User: A tyrosine on a strand of AlgF, a Pseudomonas alginate biosynthesis protein, lies beneath two helices of a minibinder.

The target is: MAEPPFKNKQKALVRVQNLSGSKLTLKTADGKTDVVKDVGPQSHGDREINPVKVNLALFDGSKKVSDLKPLTLARGEVVCLYVTGSGGKLAPVWVKRPVKAD

The starting binder is: SLLEDLVYVFAENPEVGAQVLARYANRFSRKDIRRLYRRASIAKRRRFMEELNAAAGDSAAARRARRRLRRTYLRDMREIRRVLRRAYRRAN

In silico complex, binder last:
Amino acid sequence: MAEPPFKNKQKALVRVQNLSGSKLTLKTADGKTDVVKDVGPQSHGDREINPVKVNLALFDGSKKVSDLKPLTLARGEVVCLYVTGSGGKLAPVWVKRPVKAD
Amino acid sequence: SLLEDLVYVFAENPEVGAQVLARYANRFSRKDIRRLYRRASIAKRRRFMEELNAAAGDSAAARRARRRLRRTYLRDMREIRRVLRRAYRRAN
């Protein structure tokens, strides 16, 4: 459970924790903008983005494989997307991390 | 923390929670798993109660929605209990 590399607290941090068997890219739902690119199977990726409301989707290459629930990001917030399942039936879940919960 | 994340993941979708827990099982003591069960159960019940309140009304559609919510809640709670009992027995 490594801490995400979060440098600019004026932004939000998005992590993709890819527990599926596919290499996935988190993009805007229209497919035009990569948010967290090329997250391999059993791997993770992180990206700082502006704290806005976004519609995101998971892509395998150029193919959209899962639309995600709309996400509203706040400054200093860390959100993690846990992805399980396979190819045609991914099961993504957004989790917003509390400041310190342990 | 991973434990806090898993509380929410289990409340949202117990199947996903089970898969994440299995991936990281060696990071959880029996005490952690007991705490996870308690907190996930509370979160799931709160979500269920909120969903029931949102589906209030006398229409046939509202009654069908509430029946579906109850069935889903009971199924999910059974799954949460089953998965976490198994993990508890296997933990140190």

What can we learn by editing the best design so far, the parent, step by step?

Advisor: We can learn what the modelled interface prefers. Every structure and outcome here comes from computation rather than measurement.

User: Binder Ala61, in helix 4, has no steady target contact. Ala61 to Asn: keep or toss?

Advisor: Either; predicted binding is unaffected, so the parent stays. Asn61 finds no partner either, though binder Arg47 now approaches the like charge of target Lys69.

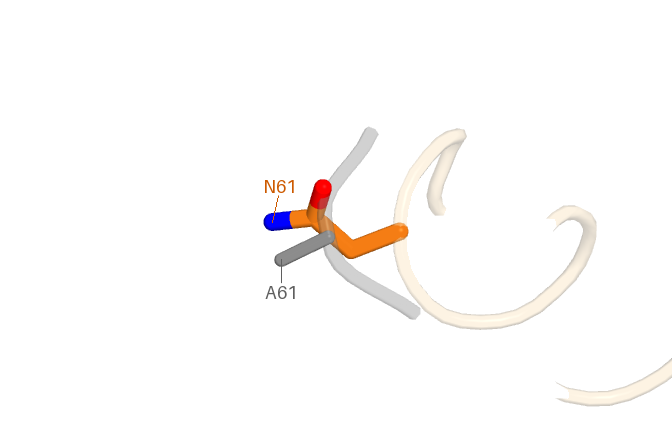
Ala61 to Asn, with no target residue near enough to draw; close-ups show old side chains gray, new ones orange and target residues blue. Each close-up shows one of several predicted models, with close polar atoms joined by dashes; the description keeps to bonds found in a majority of the models.

User: Ser1, at the binder's tip, also lacks steady contacts. Would Ser1 to Trp bind better or worse?

Advisor: Neither; it is predicted about the same and is not retained. Trp1 lies against target Glu3 and Arg97, with a backbone hydrogen bond to the latter, but these contacts apparently add little.

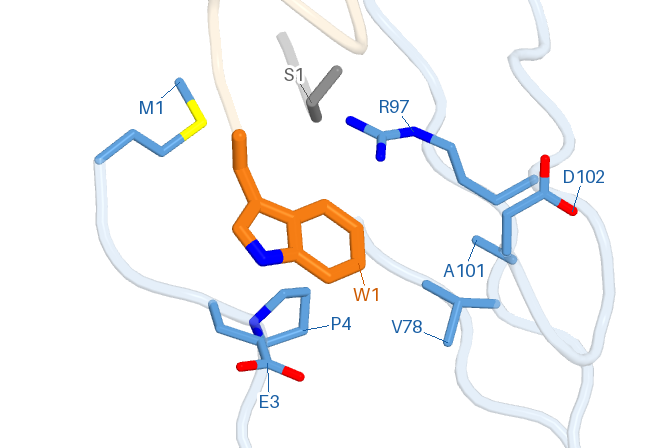
Ser1 to Trp, near target Met1, Glu3 and Arg97.

User: Binder Glu12, in helix 1, forms a salt bridge with target Lys69 and touches Val93; binder Arg27, in helix 2, grazes target Met1. Which way does binding move with Glu12 to Leu plus Arg27 to Gly?

Advisor: Downward, in the prediction, and no reliable pose emerges. Leucine cannot form the salt bridge and glycine may loosen the helix, but their effects cannot be separated here.

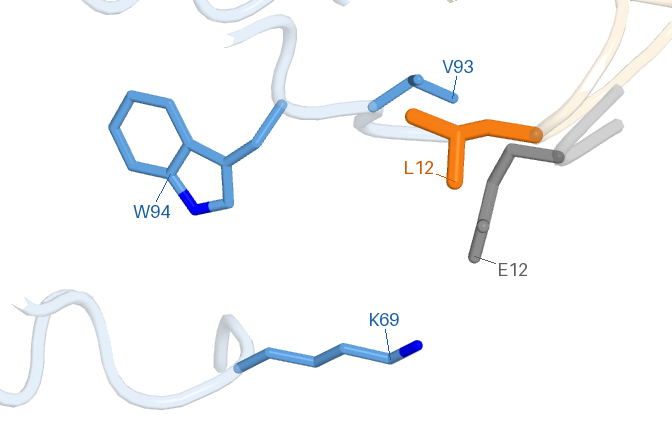
Glu12 to Leu, near target Lys69, Val93 and Trp94.

User: Binder Asp5, in helix 1, hydrogen-bonds to target Tyr82, rests against it and Val95, and pairs with Arg97. Imagine only Asp5 to Gln. How would affinity compare?

Advisor: Predicted affinity is lower, and the binder's placement is uncertain. Glutamine is longer and uncharged, so it probably fits poorly between the tyrosine and arginine.

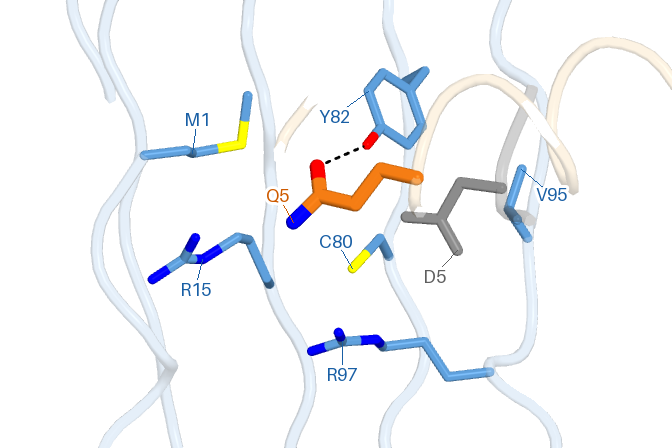
Asp5 to Gln, near target Tyr82, Val95 and Arg97.

User: Binder Tyr8, in helix 1, leans on target Val95. Would Tyr8 to Glu bind less well?

Advisor: No, it is predicted to bind far better and becomes the parent. Glu8 still touches Val95, while a few helix 2 contacts disappear. The contacts do not explain the gain, though an acid may suit this strongly basic binder or the nearby basic target residues.

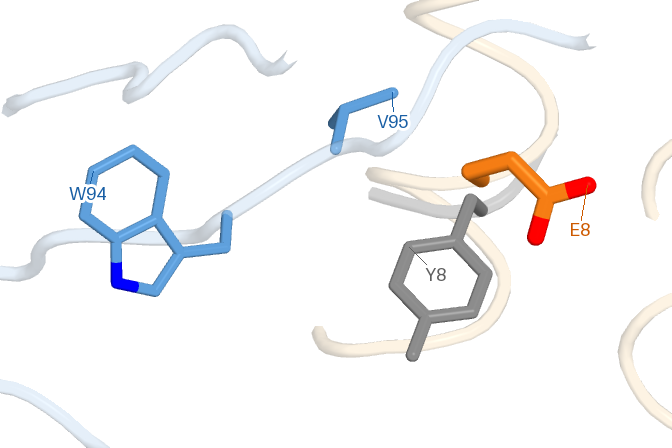
Tyr8 to Glu, near target Trp94 and Val95.

User: Binder Tyr24, in helix 2, hydrogen-bonds to target Gln17 and touches Leu19. Tyr24 to Leu: keep or toss?

Advisor: Toss; predicted binding worsens greatly, with no dependable pose. Leucine lacks both the ring and the hydroxyl that presumably hold this end of the helix.

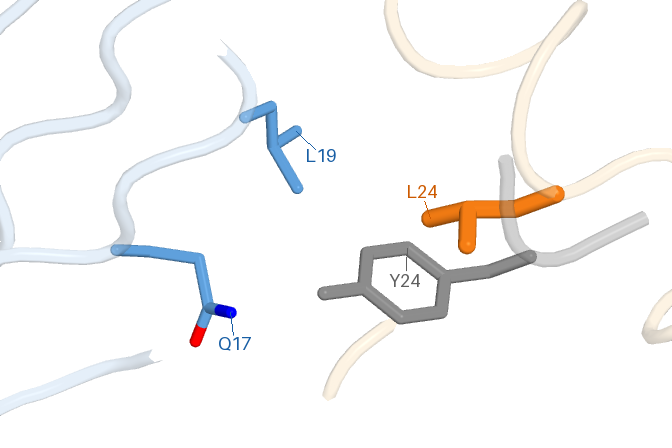
Tyr24 to Leu, near target Gln17 and Leu19.

User: Binder Val20, in helix 2, sits against target Leu19 and Tyr82. Would Val20 to Leu bind better or worse?

Advisor: Far worse, as modelled. Leu20 keeps both partners, and binder Gln19 and Arg23 gain contacts. However, binder Val9 loses target Tyr82, and binder Tyr24 loses its bond to Gln17. The extra bulk probably shifts the helices.

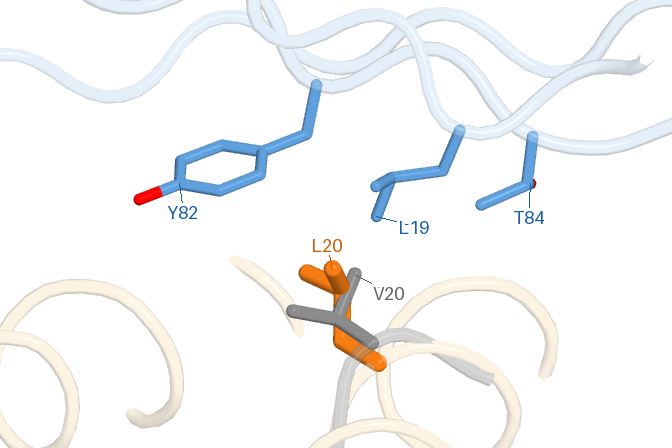
Val20 to Leu, near target Leu19, Tyr82 and Thr84.

User: Binder Glu12 still contacts target Lys69 and Val93. Which direction does binding take with Glu12 to Leu alone?

Advisor: Downward; predicted binding deteriorates. Leu12 touches Val93 but loses the salt bridge, and a new bond from binder Gln19 to the backbone of target Gly85 does not compensate. Leucine's shape may suit this spot poorly.

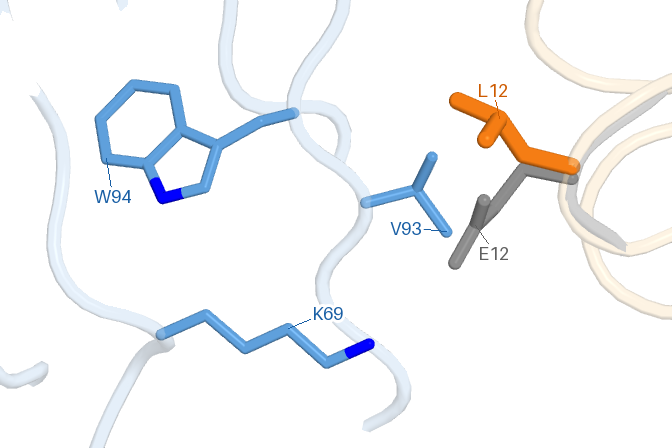
Glu12 to Leu, near target Lys69, Val93 and Trp94.

User: Binder Leu2, in helix 1, just brushes target Tyr82. Imagine Leu2 to Gln together with Glu12 to Asp, at the Lys69 salt bridge. How would affinity compare?

Advisor: Expected affinity is far lower. Gln2 meets target Met1, while Asp12 keeps Val93 but loses Lys69, perhaps for lack of reach. Either edit could be responsible.

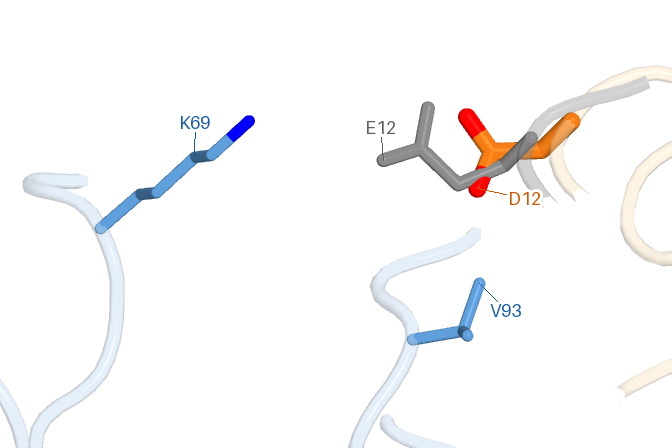
Glu12 to Asp, near target Lys69 and Val93.

User: Would Glu12 to Tyr, again beside target Lys69 and Val93, bind less well?

Advisor: Yes, it is predicted to bind much less well, and no convincing pose is found. The ring may be too bulky here.

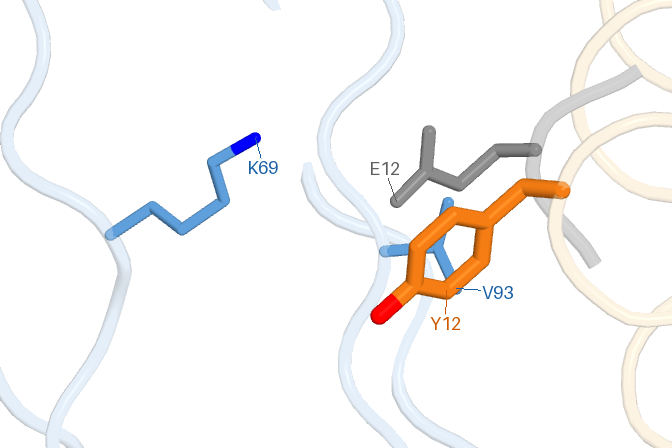
Glu12 to Tyr, near target Lys69 and Val93.

User: Glu12 to Val, facing those same two partners: keep or toss?

Advisor: Either; computed binding is about level, and the parent stays. Val12 touches target Val93 without any salt bridge. The charge therefore seems dispensable when a compact side chain fits.

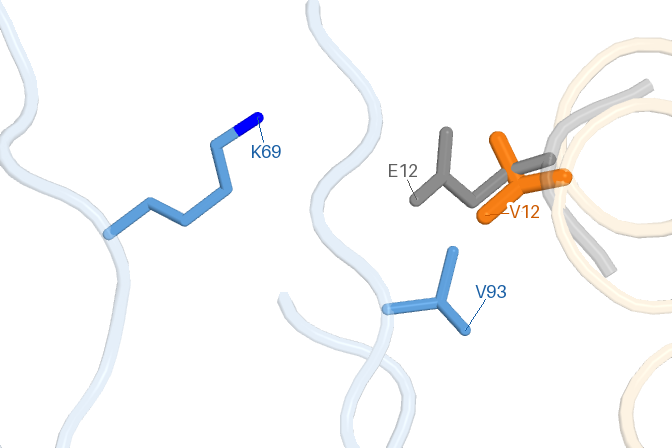
Glu12 to Val, near target Lys69 and Val93.

User: In this parent, binder Arg27 rests on target Met1, and Glu12 still pairs with Lys69. Would Glu12 to Gln plus Arg27 to Gln bind better or worse?

Advisor: Better, by prediction, and both edits carry forward. Gln12 keeps target Val93 and hydrogen-bonds to the backbone of Trp94, while Gln27 only skims Met1. An amide suits an available backbone group, but neither edit can take sole credit.

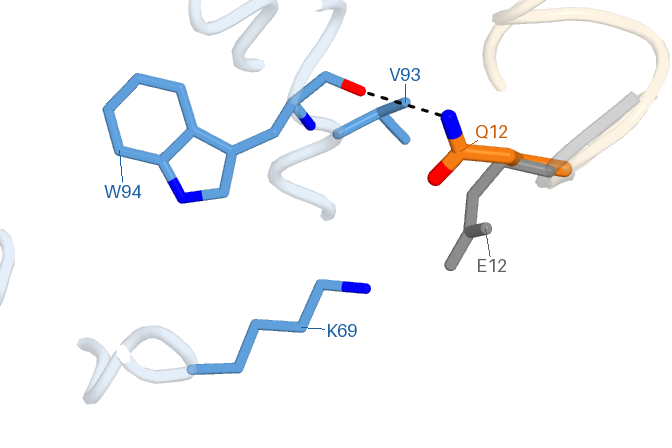
Glu12 to Gln, near target Lys69, Val93 and Trp94.

User: Binder Asp5 still contacts target Tyr82, Val95 and Arg97. Which way does Asp5 to Val move binding?

Advisor: Sharply downward in the model, with no trustworthy pose. Valine can make neither the hydrogen bond nor the salt bridge, which likely matters.

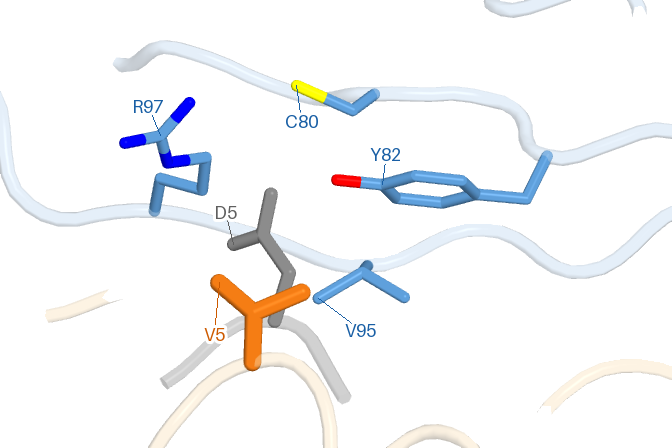
Asp5 to Val, near target Tyr82, Val95 and Arg97.

User: Binder Gly57, in a loop, has no lasting target contact. With only Gly57 to Ala, how would affinity compare?

Advisor: Predicted affinity is comparable, so the parent is unchanged. Ala57 also stays clear of the target, which probably explains the result.

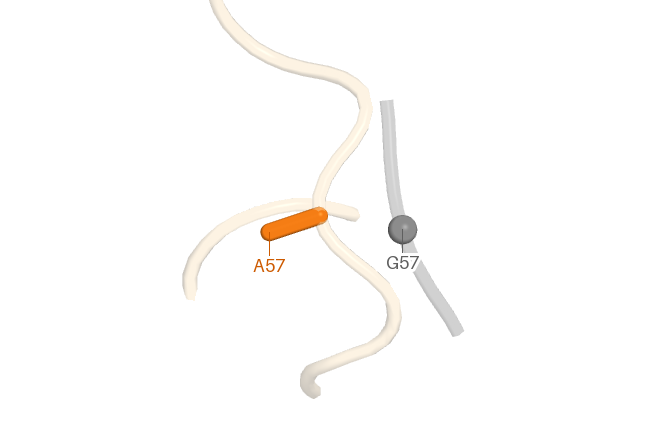
Gly57 to Ala, with no target residue near enough to draw.

User: Would Asp5 to Glu, replacing the partner of target Tyr82, Val95 and Arg97, bind less well?

Advisor: Yes, far less well by prediction. Glu5 keeps all those contacts, yet binder Val9 loses target Val93. The longer chain may displace helix 1, suggesting that length matters as well as charge.

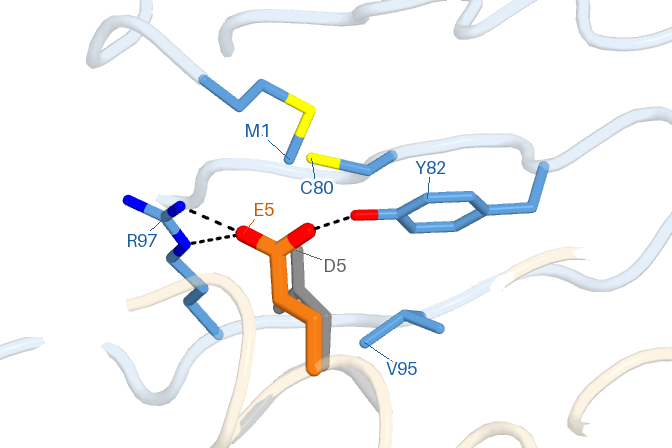
Asp5 to Glu, near target Tyr82, Val95 and Arg97.

User: Binder Val16, in helix 2, presses against target Val93. Val16 to Ala: keep or toss?

Advisor: Keep; predicted binding improves, making this the parent. Ala16 only lightly meets target Thr84, Ala91 and Val93, while binder Gln19 gains a hydrogen bond to the backbone of target Gly85. Less bulk may let the helix settle closer.

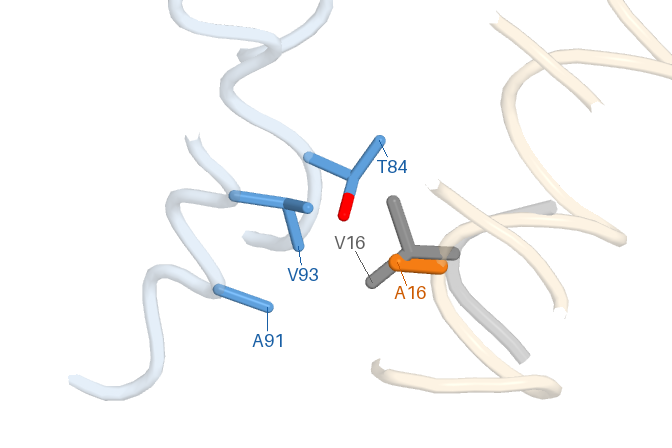
Val16 to Ala, near target Thr84, Ala91 and Val93.

User: Binder Glu8 touches target Val95, and binder Gln12 contacts Val93 and the Trp94 backbone. Would Glu8 to Gln plus Gln12 to Gly bind better or worse?

Advisor: Much worse, as predicted. Gln8 keeps Val95 and bonds to the backbone of target Lys96, but Gly12 has no steady contact. The lost charge, the lost contacts or a looser helix could each contribute.

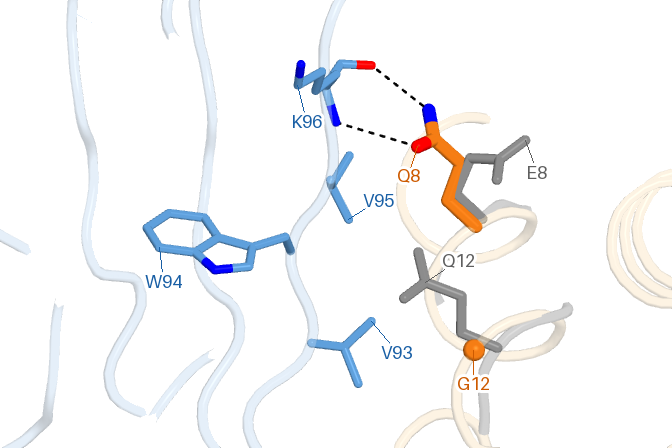
Glu8 to Gln and Gln12 to Gly, near target Val93, Trp94, Val95 and Lys96.

User: Which design comes out best?

Advisor: The one carrying Tyr8 to Glu, Glu12 to Gln, Val16 to Ala and Arg27 to Gln. It is predicted to bind far better than the start, with a confidently modelled interface.

Its sequence is: SLLEDLVEVFAQNPEAGAQVLARYANQFSRKDIRRLYRRASIAKRRRFMEELNAAAGDSAAARRARRRLRRTYLRDMREIRRVLRRAYRRAN

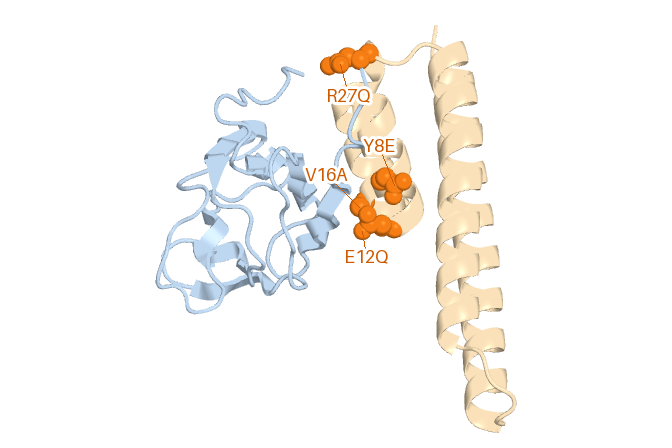
The final complex, with the target pale blue, the binder pale orange and side chains that differ from the start as orange spheres.

User: What does this target want from a binder?

Advisor: The predictions favor two closely fitted helices across its strands. Helix 1 needs a short acid, Asp5, for target Tyr82 and Arg97, while binder Val9 covers Tyr82 and Val93. Glutamate beats tyrosine at binder position 8. At position 12, glutamate and valine are comparable, and glutamine, introduced alongside Gln27, reaches the target's Trp94 backbone.

On helix 2, the predictions favor small Ala16, compact Val20 against target Leu19 and Tyr82, and Tyr24 bonding to target Gln17. Binder Gln19 and Arg23 add hydrogen bonds to target Gly85 and Gln42, though neither is tested by an edit.

They argue against lengthening or neutralizing Asp5, enlarging Val20, trading Tyr24 for leucine, or putting leucine or tyrosine at position 12. The edits at the binder's tip and away from the interface bring no predicted gain.